Shaping a nanobody against a bacterial DUF1659 protein

We start with a nanobody of 113 residues, lying against a helix and the neighbouring strand and loop of a bacterial DUF1659 domain-containing protein. Every structure and binding outcome here is a computational estimate, and none has been measured.

The target sequence: MAVVEKDKNTQILYKVQTGTSAGDNSPTYSTRTLSNISPDITTADALELGQAVGSLQKFPLGSVYLRNTVEVVAGE

The starting nanobody: DVQLVESGGGLVQPGGSLRLSCAASESISNFVFMAWYRQGPGEQRELVAVITGLDETFYADSVKGRFTISRDNAKNMVYLLMSNLRPEDTAVYYCNRSLRGPWGQGTQVTVSS

This is the structural model for those sequences.
Amino acid sequence: MAVVEKDKNTQILYKVQTGTSAGDNSPTYSTRTLSNISPDITTADALELGQAVGSLQKFPLGSVYLRNTVEVVAGE
Amino acid sequence: DVQLVESGGGLVQPGGSLRLSCAASESISNFVFMAWYRQGPGEQRELVAVITGLDETFYADSVKGRFTISRDNAKNMVYLLMSNLRPEDTAVYYCNRSLRGPWGQGTQVTVSS
Repeated sequence: MAVVEKDKNTQILYKVQTGTSAGDNSPTYSTRTLSNISPDITTADALELGQAVGSLQKFPLGSVYLRNTVEVVAGE
Repeated sequence: DVQLVESGGGLVQPGGSLRLSCAASESISNFVFMAWYRQGPGEQRELVAVITGLDETFYADSVKGRFTISRDNAKNMVYLLMSNLRPEDTAVYYCNRSLRGPWGQGTQVTVSS
């Protein structure tokens, strides 16, 4: 019985600075998510897309992440 | 190597509508995303709308609720439907699959009475 992956879901996460810490003024970030991303996306294209969408909102853009999630199941 | 040609611009009155087209020289079905940008007189080019390869859409706050990006893979076309146009929407509009170019000639949209 082989184990297979199915239902790969690819997301881009990007952080935006929504505030600062009251104690030391260090930046605080919220994470925003782009769903329905092609699983074939390259890291270069993921960064470019995250930067593009991040620029469509007013908060300063932080880091961009690529997240892949798959279900692992028994094959038939 | 993909060539993108913008069209559909013109002069329109405030409150009017216009549909821009972006024709691709090859299949767009495997593009990661497509986007519309604009550059007004004396301004830097700005991103207006993004559509992903799975049809999720994103918009600049200045156009949200008024503009709609879409695509037609069978025709290798990307569209920008612009409604309730305002004078500040006056710009040259560009489509691209990259933030940095290369850029085509664009299509001029002028919103004036």

Numbering runs sequentially along each chain, without an antibody scheme. In CDR1, Val32 and Phe33 cover the target's Asp45, Glu48 and Leu49, while framework Leu47 meets its Ala52 and Leu56. In CDR2, Thr52 rests on target Leu49, Leu54 on Asn36 and Ile37, and Phe58 on Leu34 and Val53. In CDR3, Ser98 and the backbone of Leu99 hydrogen-bond to target Glu48. Each round changes the nanobody, working from the best design so far.

Round 1. Predicted affinity following Val32→Ile, Tyr59→Phe and Leu99→Ile turns out about unchanged. Ile32 adds a contact with target Ile41, while Ile99 keeps the backbone bond to Glu48 but lets go of Gln51. Position 59 only grazes target Leu56 either way. These are conservative swaps, and we keep the starting design.

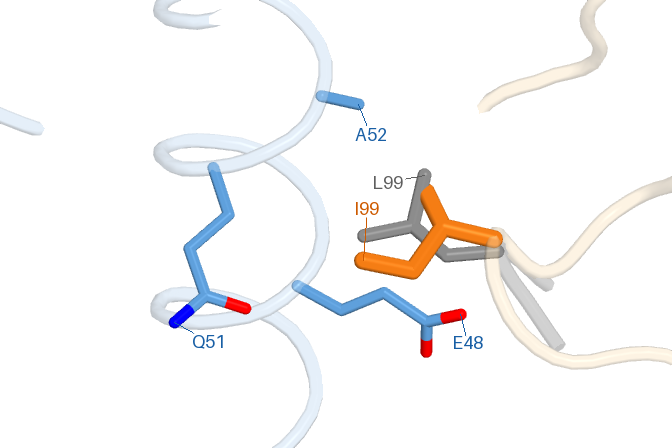
Leu99→Ile beside target Glu48, Gln51 and Ala52, with the old side chain gray, the new one orange and target residues blue. The close-ups each come from a single predicted structure, whose polar contacts are dashed; a bond that most other predictions lack is treated as absent in the text.

Round 2. With Val50→Thr, Glu56→Pro and Tyr59→Ile, the nanobody is expected to bind more loosely. All three original residues only skim the target, and the variant cannot be placed reliably. Proline may strain CDR2, but we cannot single it out, and none of the changes stays.

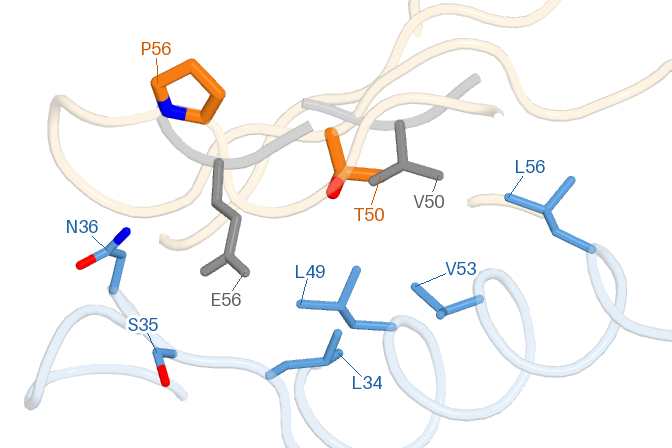
Val50→Thr and Glu56→Pro, with target Ser35, Asn36, Leu49 and Val53.

Round 3. Applied together, Glu56→Gln, Phe58→Asn and Ser98→Thr are predicted to be roughly neutral for binding. They replace an aromatic contact with target Leu34 and Val53 and a hydrogen-bond partner of Glu48, but the resulting pose is too uncertain to say what takes over. We set them aside.

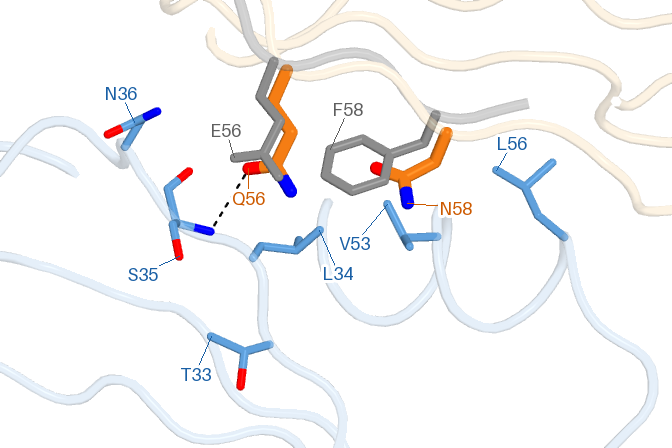
Phe58→Asn and Glu56→Gln, with target Leu34, Ser35, Asn36 and Val53.

Round 4. Under Arg100→Asn, modelled binding is essentially unaffected. Both side chains merely brush target Glu48, so this CDR3 charge seems to contribute little here, despite the acid nearby. Arg100 remains.

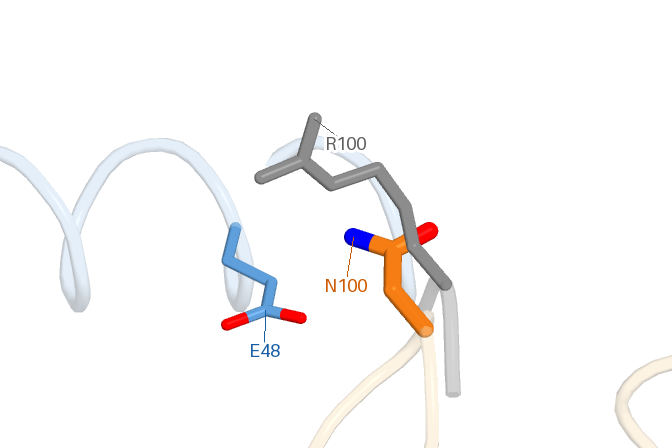
Arg100→Asn near target Glu48.

Round 5. We can expect Glu56→Thr to make binding neither stronger nor weaker. Both residues sit at the fringe of the target's Ser35 and Asn36, so shortening the side chain and removing its charge has little to disturb. We keep Glu56.

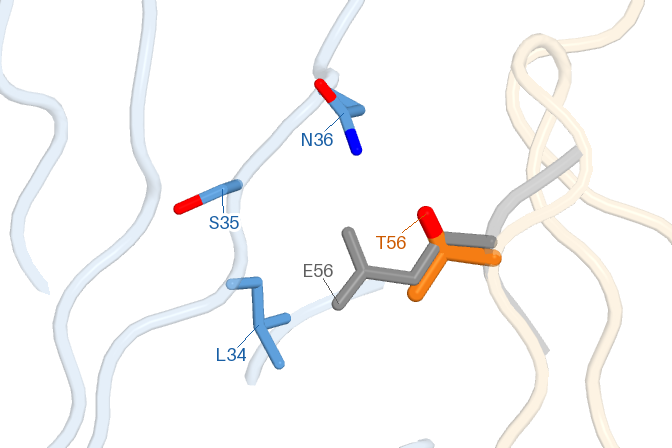
Glu56→Thr beside target Leu34, Ser35 and Asn36.

Round 6. As a variant of the best design so far, Phe58→Asn is predicted to be about equally effective. The smaller asparagine still reaches target Val53 but loses Leu34, and Ser98 loses its bond to Glu48. Apparently the aromatic ring is dispensable, though we have no gain to carry forward.

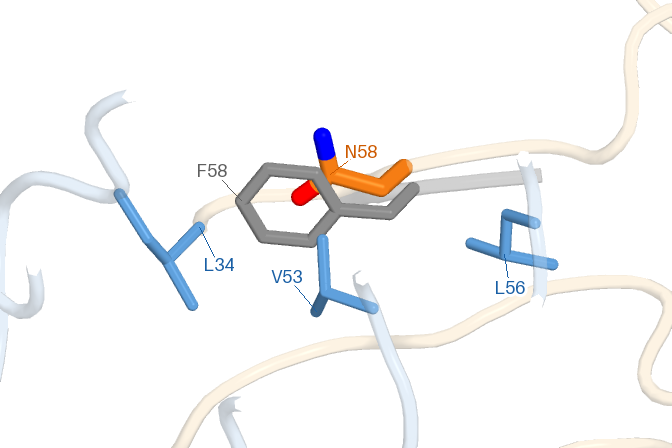
Phe58→Asn with target Leu34, Val53 and Leu56.

Round 7. Computed affinity following Ser98→Arg turns out higher. Serine offers one hydrogen bond to target Glu48, whereas the long, positive arginine forms salt bridges with both Asp45 and Glu48. These acids lie about a helical turn apart, so one side chain can span them, which plausibly explains the gain. The nanobody's Glu56 also picks up a hydrogen bond to target Asn36. This becomes the best design so far.

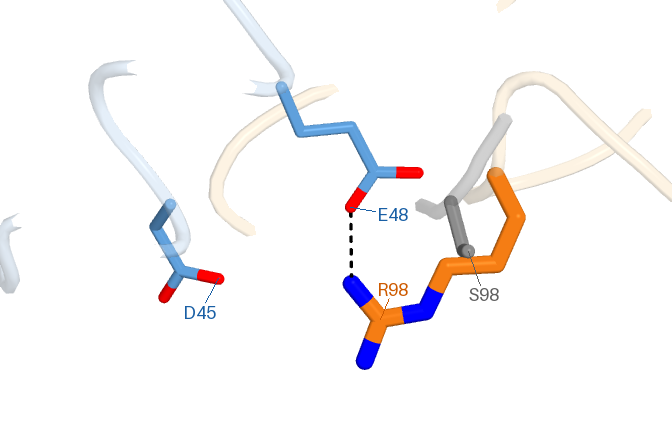
Ser98→Arg with target Asp45 and Glu48.

Round 8. Once Phe33→His is introduced, the nanobody is predicted to hold the target more loosely. Phenylalanine lies across the target helix at Glu48, Leu49 and Ala52, and the variant has no dependable pose. A smaller, more polar ring probably suits this largely nonpolar patch less well. Phe33 stays.

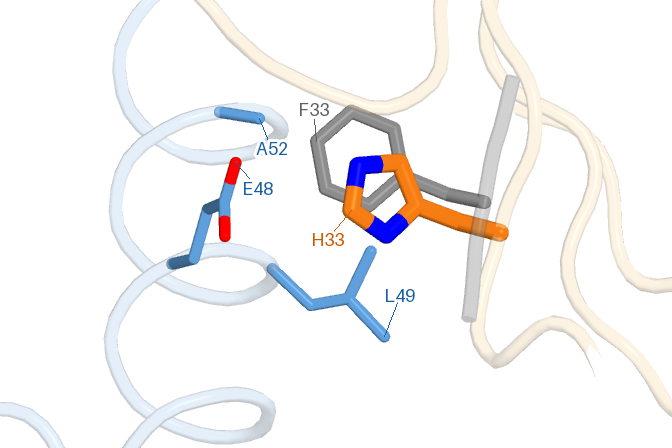
Phe33→His with target Glu48, Leu49 and Ala52.

Round 9. Applied to this design, Arg98→Thr is predicted to be detrimental. The short, neutral threonine gives up both salt bridges and hardly reaches target Glu48. The nanobody's Arg100 pairs with that acid instead, but this apparently fails to compensate, suggesting that placement of the charge matters. We retain Arg98.

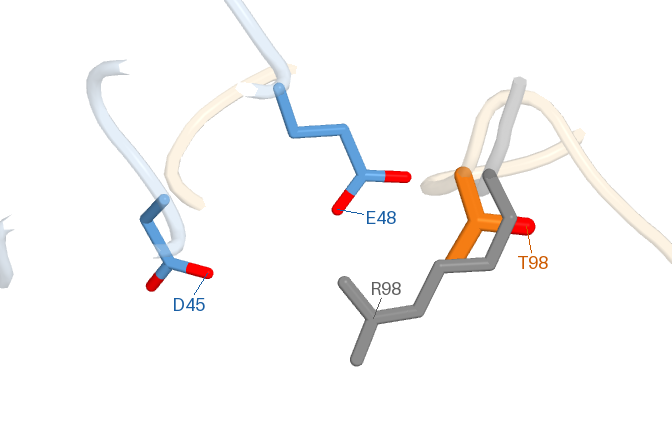
Arg98→Thr with target Asp45 and Glu48.

Round 10. Under Arg98→Ile, computed binding is worse. We have no trustworthy pose, but a hydrocarbon side chain cannot replace salt bridges to target Asp45 and Glu48. Alongside serine and threonine, this points to a need for charge and reach, so arginine stays.

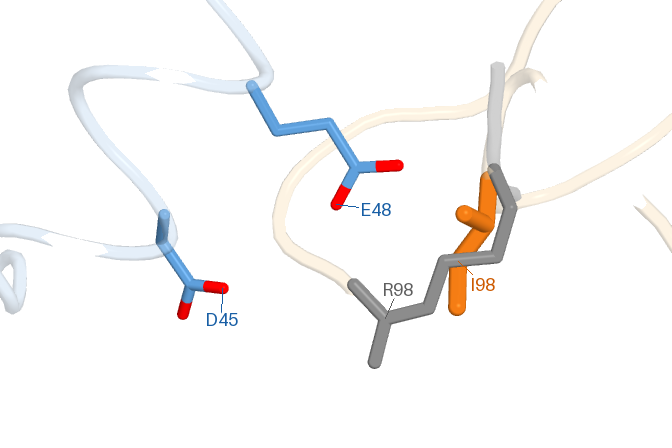
Arg98→Ile laid onto the earlier design's pose, with target Asp45 and Glu48.

Round 11. Tyr59→Met is expected to leave binding much as it is. Either residue makes only glancing contact with target Leu56. The nanobody's Glu56 loses its bond to target Asn36, which suggests that bond counts for little. We keep the tyrosine.

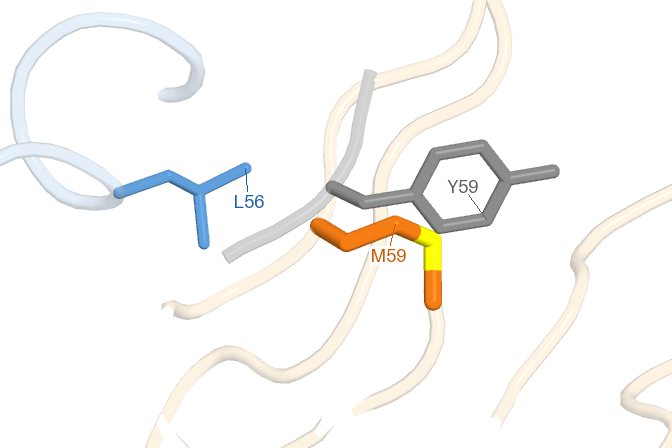
Tyr59→Met near target Leu56.

Round 12. The Val32→Tyr variant is predicted to be a weaker binder. Tyrosine keeps target Asp45, reaches Ser38, Asp40 and Ile41, and hydrogen-bonds to the Asp40 backbone, but leaves Leu49. Glu56 of the nanobody also loses target Asn36. The large ring may disturb how the nanobody sits, despite its added contacts, and we discard it.

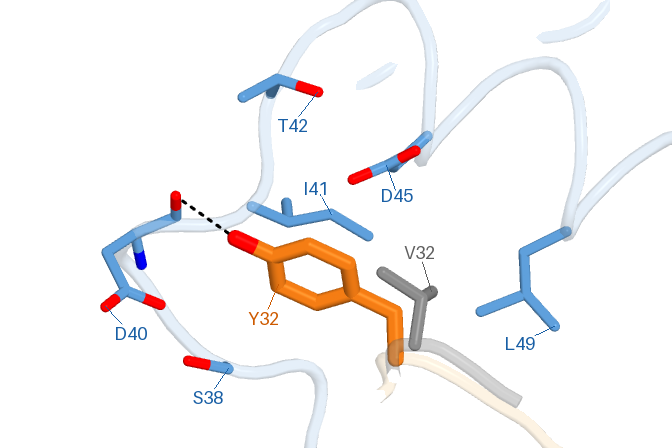
Val32→Tyr with target Ser38, Asp40, Ile41, Asp45 and Leu49.

Round 13. Predicted affinity following Phe33→Leu, Leu54→Ile and Arg98→Pro turns out far lower. The variant has no reliable placement. It removes the ring on the target helix and the salt bridges, and reshapes the residue beside target Ile37. Losing Arg98 probably contributes, though we cannot apportion the damage. All three are dropped.

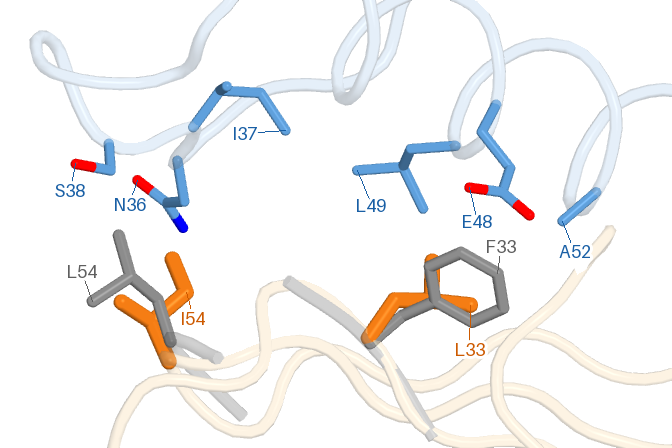
Phe33→Leu and Leu54→Ile laid onto the earlier design's pose, with target Asn36, Ile37, Glu48 and Leu49.

Round 14. Once Phe58→Arg is made, the nanobody is predicted to bind much more tightly. Arginine preserves the contacts with target Leu34 and Val53 and adds a hydrogen bond to the backbone of Thr33 in the strand. Its long stem and polar tip seem to offer a combination that neither phenylalanine nor asparagine supplies. Elsewhere, Val32 gains target Ile41, and Glu56 gains target Leu34 and Ser35. This is now the best design so far.

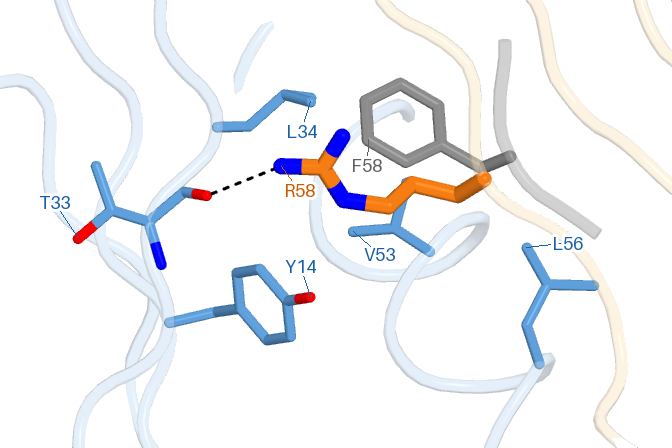
Phe58→Arg with target Thr33, Leu34 and Val53.

Round 15. Applied here, Thr52→Phe is predicted to be about neutral. The ring adds target Ile37 to the existing contacts with Leu34 and Leu49. However, the nanobody's Arg58 loses its backbone bond and Glu56 loses some contacts, so gains and losses may cancel. Thr52 remains.

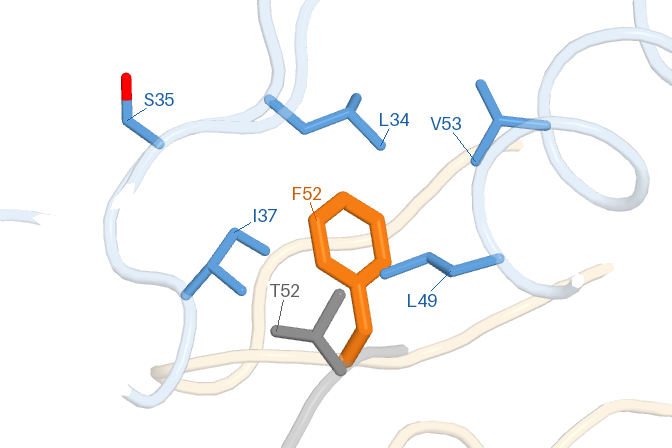
Thr52→Phe with target Leu34, Ile37 and Leu49.

Round 16. Under Leu54→Phe, Tyr59→Trp and Leu99→Glu, modelled binding is far worse. No credible pose emerges. Leu99 normally lies against target Glu48, Gln51 and Ala52, where a new acid could be repelled, but the two larger rings might also interfere. We keep none of them.

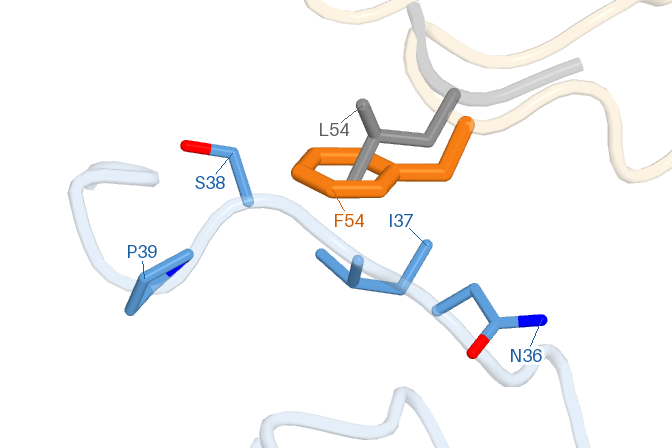
Leu54→Phe with target Asn36, Ile37, Ser38 and Pro39.

Round 17. We can expect Phe33→Asn, Leu54→Arg and Arg98→Trp to make binding far weaker. Two hydrophobic residues turn polar and the salt bridge to target Glu48 is removed. That fits the earlier losses at positions 33 and 98, but with the pose uncertain and the changes combined, it remains an inference. The variant is discarded.

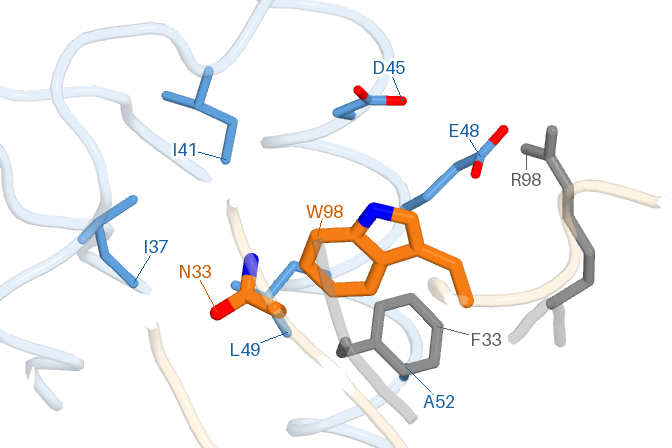
Arg98→Trp and Phe33→Asn with target Asp45, Glu48, Leu49 and Ala52.

Round 18. As a variant of the best design so far, Leu99→Arg is a weaker binder by prediction. Arginine keeps the backbone bond to target Glu48 and the contacts with Glu48, Gln51 and Ala52, even adding a hydrogen bond to Gln51. The contacts do not explain the loss, and we stay with leucine.

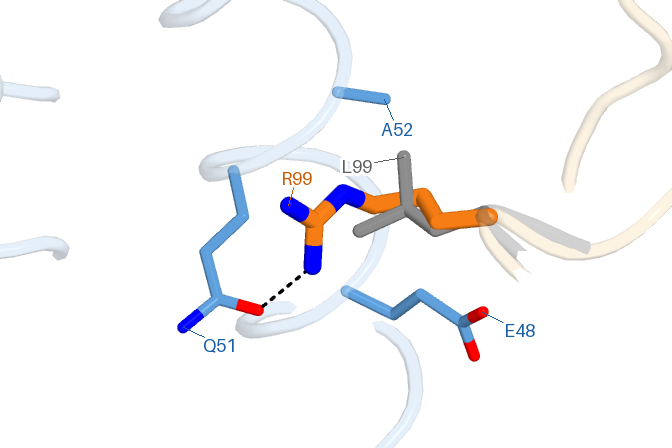
Leu99→Arg with target Glu48, Gln51 and Ala52.

Round 19. Computed affinity following Val32→Ala, Gly53→Ser and Glu56→Gln turns out higher. Ala32 keeps target Ile41 and Asp45 while releasing Leu49. Ser53 grazes target Ser38, which the nanobody's Leu54 now contacts too, and Gln56 keeps Ser35 and Asn36 but leaves Leu34. The nanobody may settle better against the target loop, though no single change can take the credit. We carry all three forward.

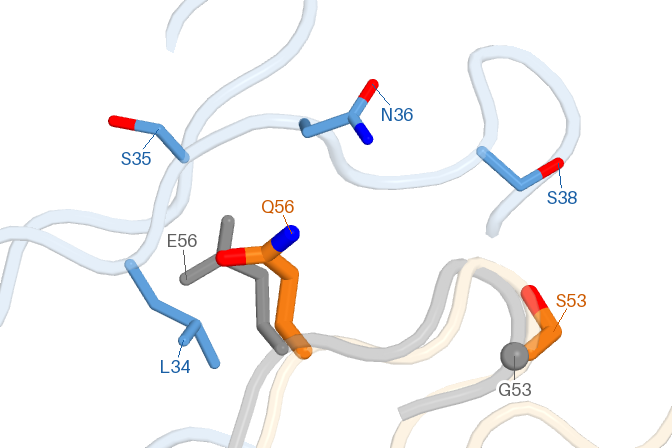
Glu56→Gln and Gly53→Ser with target Leu34, Ser35, Asn36 and Ser38.

That gives us the best design overall, carrying Val32→Ala, Gly53→Ser, Glu56→Gln, Phe58→Arg and Ser98→Arg. Its interface is modelled with confidence, and it is predicted to bind far better than the start.

The final sequence: DVQLVESGGGLVQPGGSLRLSCAASESISNFAFMAWYRQGPGEQRELVAVITSLDQTRYADSVKGRFTISRDNAKNMVYLLMSNLRPEDTAVYYCNRRLRGPWGQGTQVTVSS

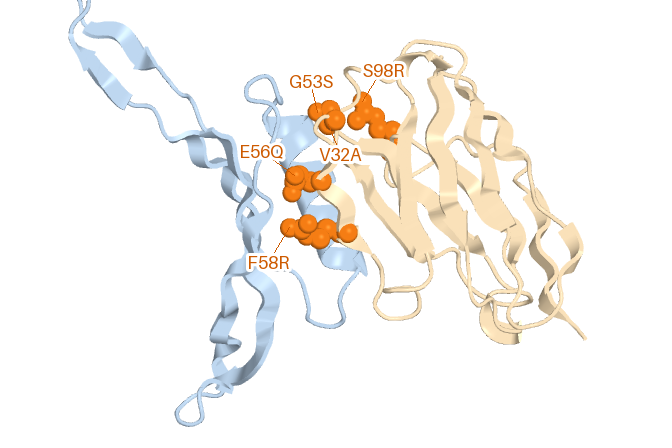
The final complex, with the target pale blue, the nanobody pale orange and side chains that differ from the start as orange spheres.

So what does this target want? The predictions favor two well-placed arginines in the nanobody: Arg98 facing the acidic Asp45 and Glu48, and Arg58 lying along Leu34 and Val53 to reach the Thr33 backbone. They also favor hydrophobic cover for the target helix from Phe33 and Leu99, with Leu47 and Val50 against its Leu56. Beside the target loop, the preferred combination is a small Ala32 with Ser53 and Gln56, supported by Thr52 and Leu54. Nanobody positions 59 and 100 appear tolerant of the single changes tried.

The predictions argue against removing the charge at nanobody position 98, making position 33 polar, putting a bulky ring at 32 or placing a charge at 99. Extra contacts alone are no guarantee, since Tyr32 and Arg99 each add a hydrogen bond and are still predicted to bind less well.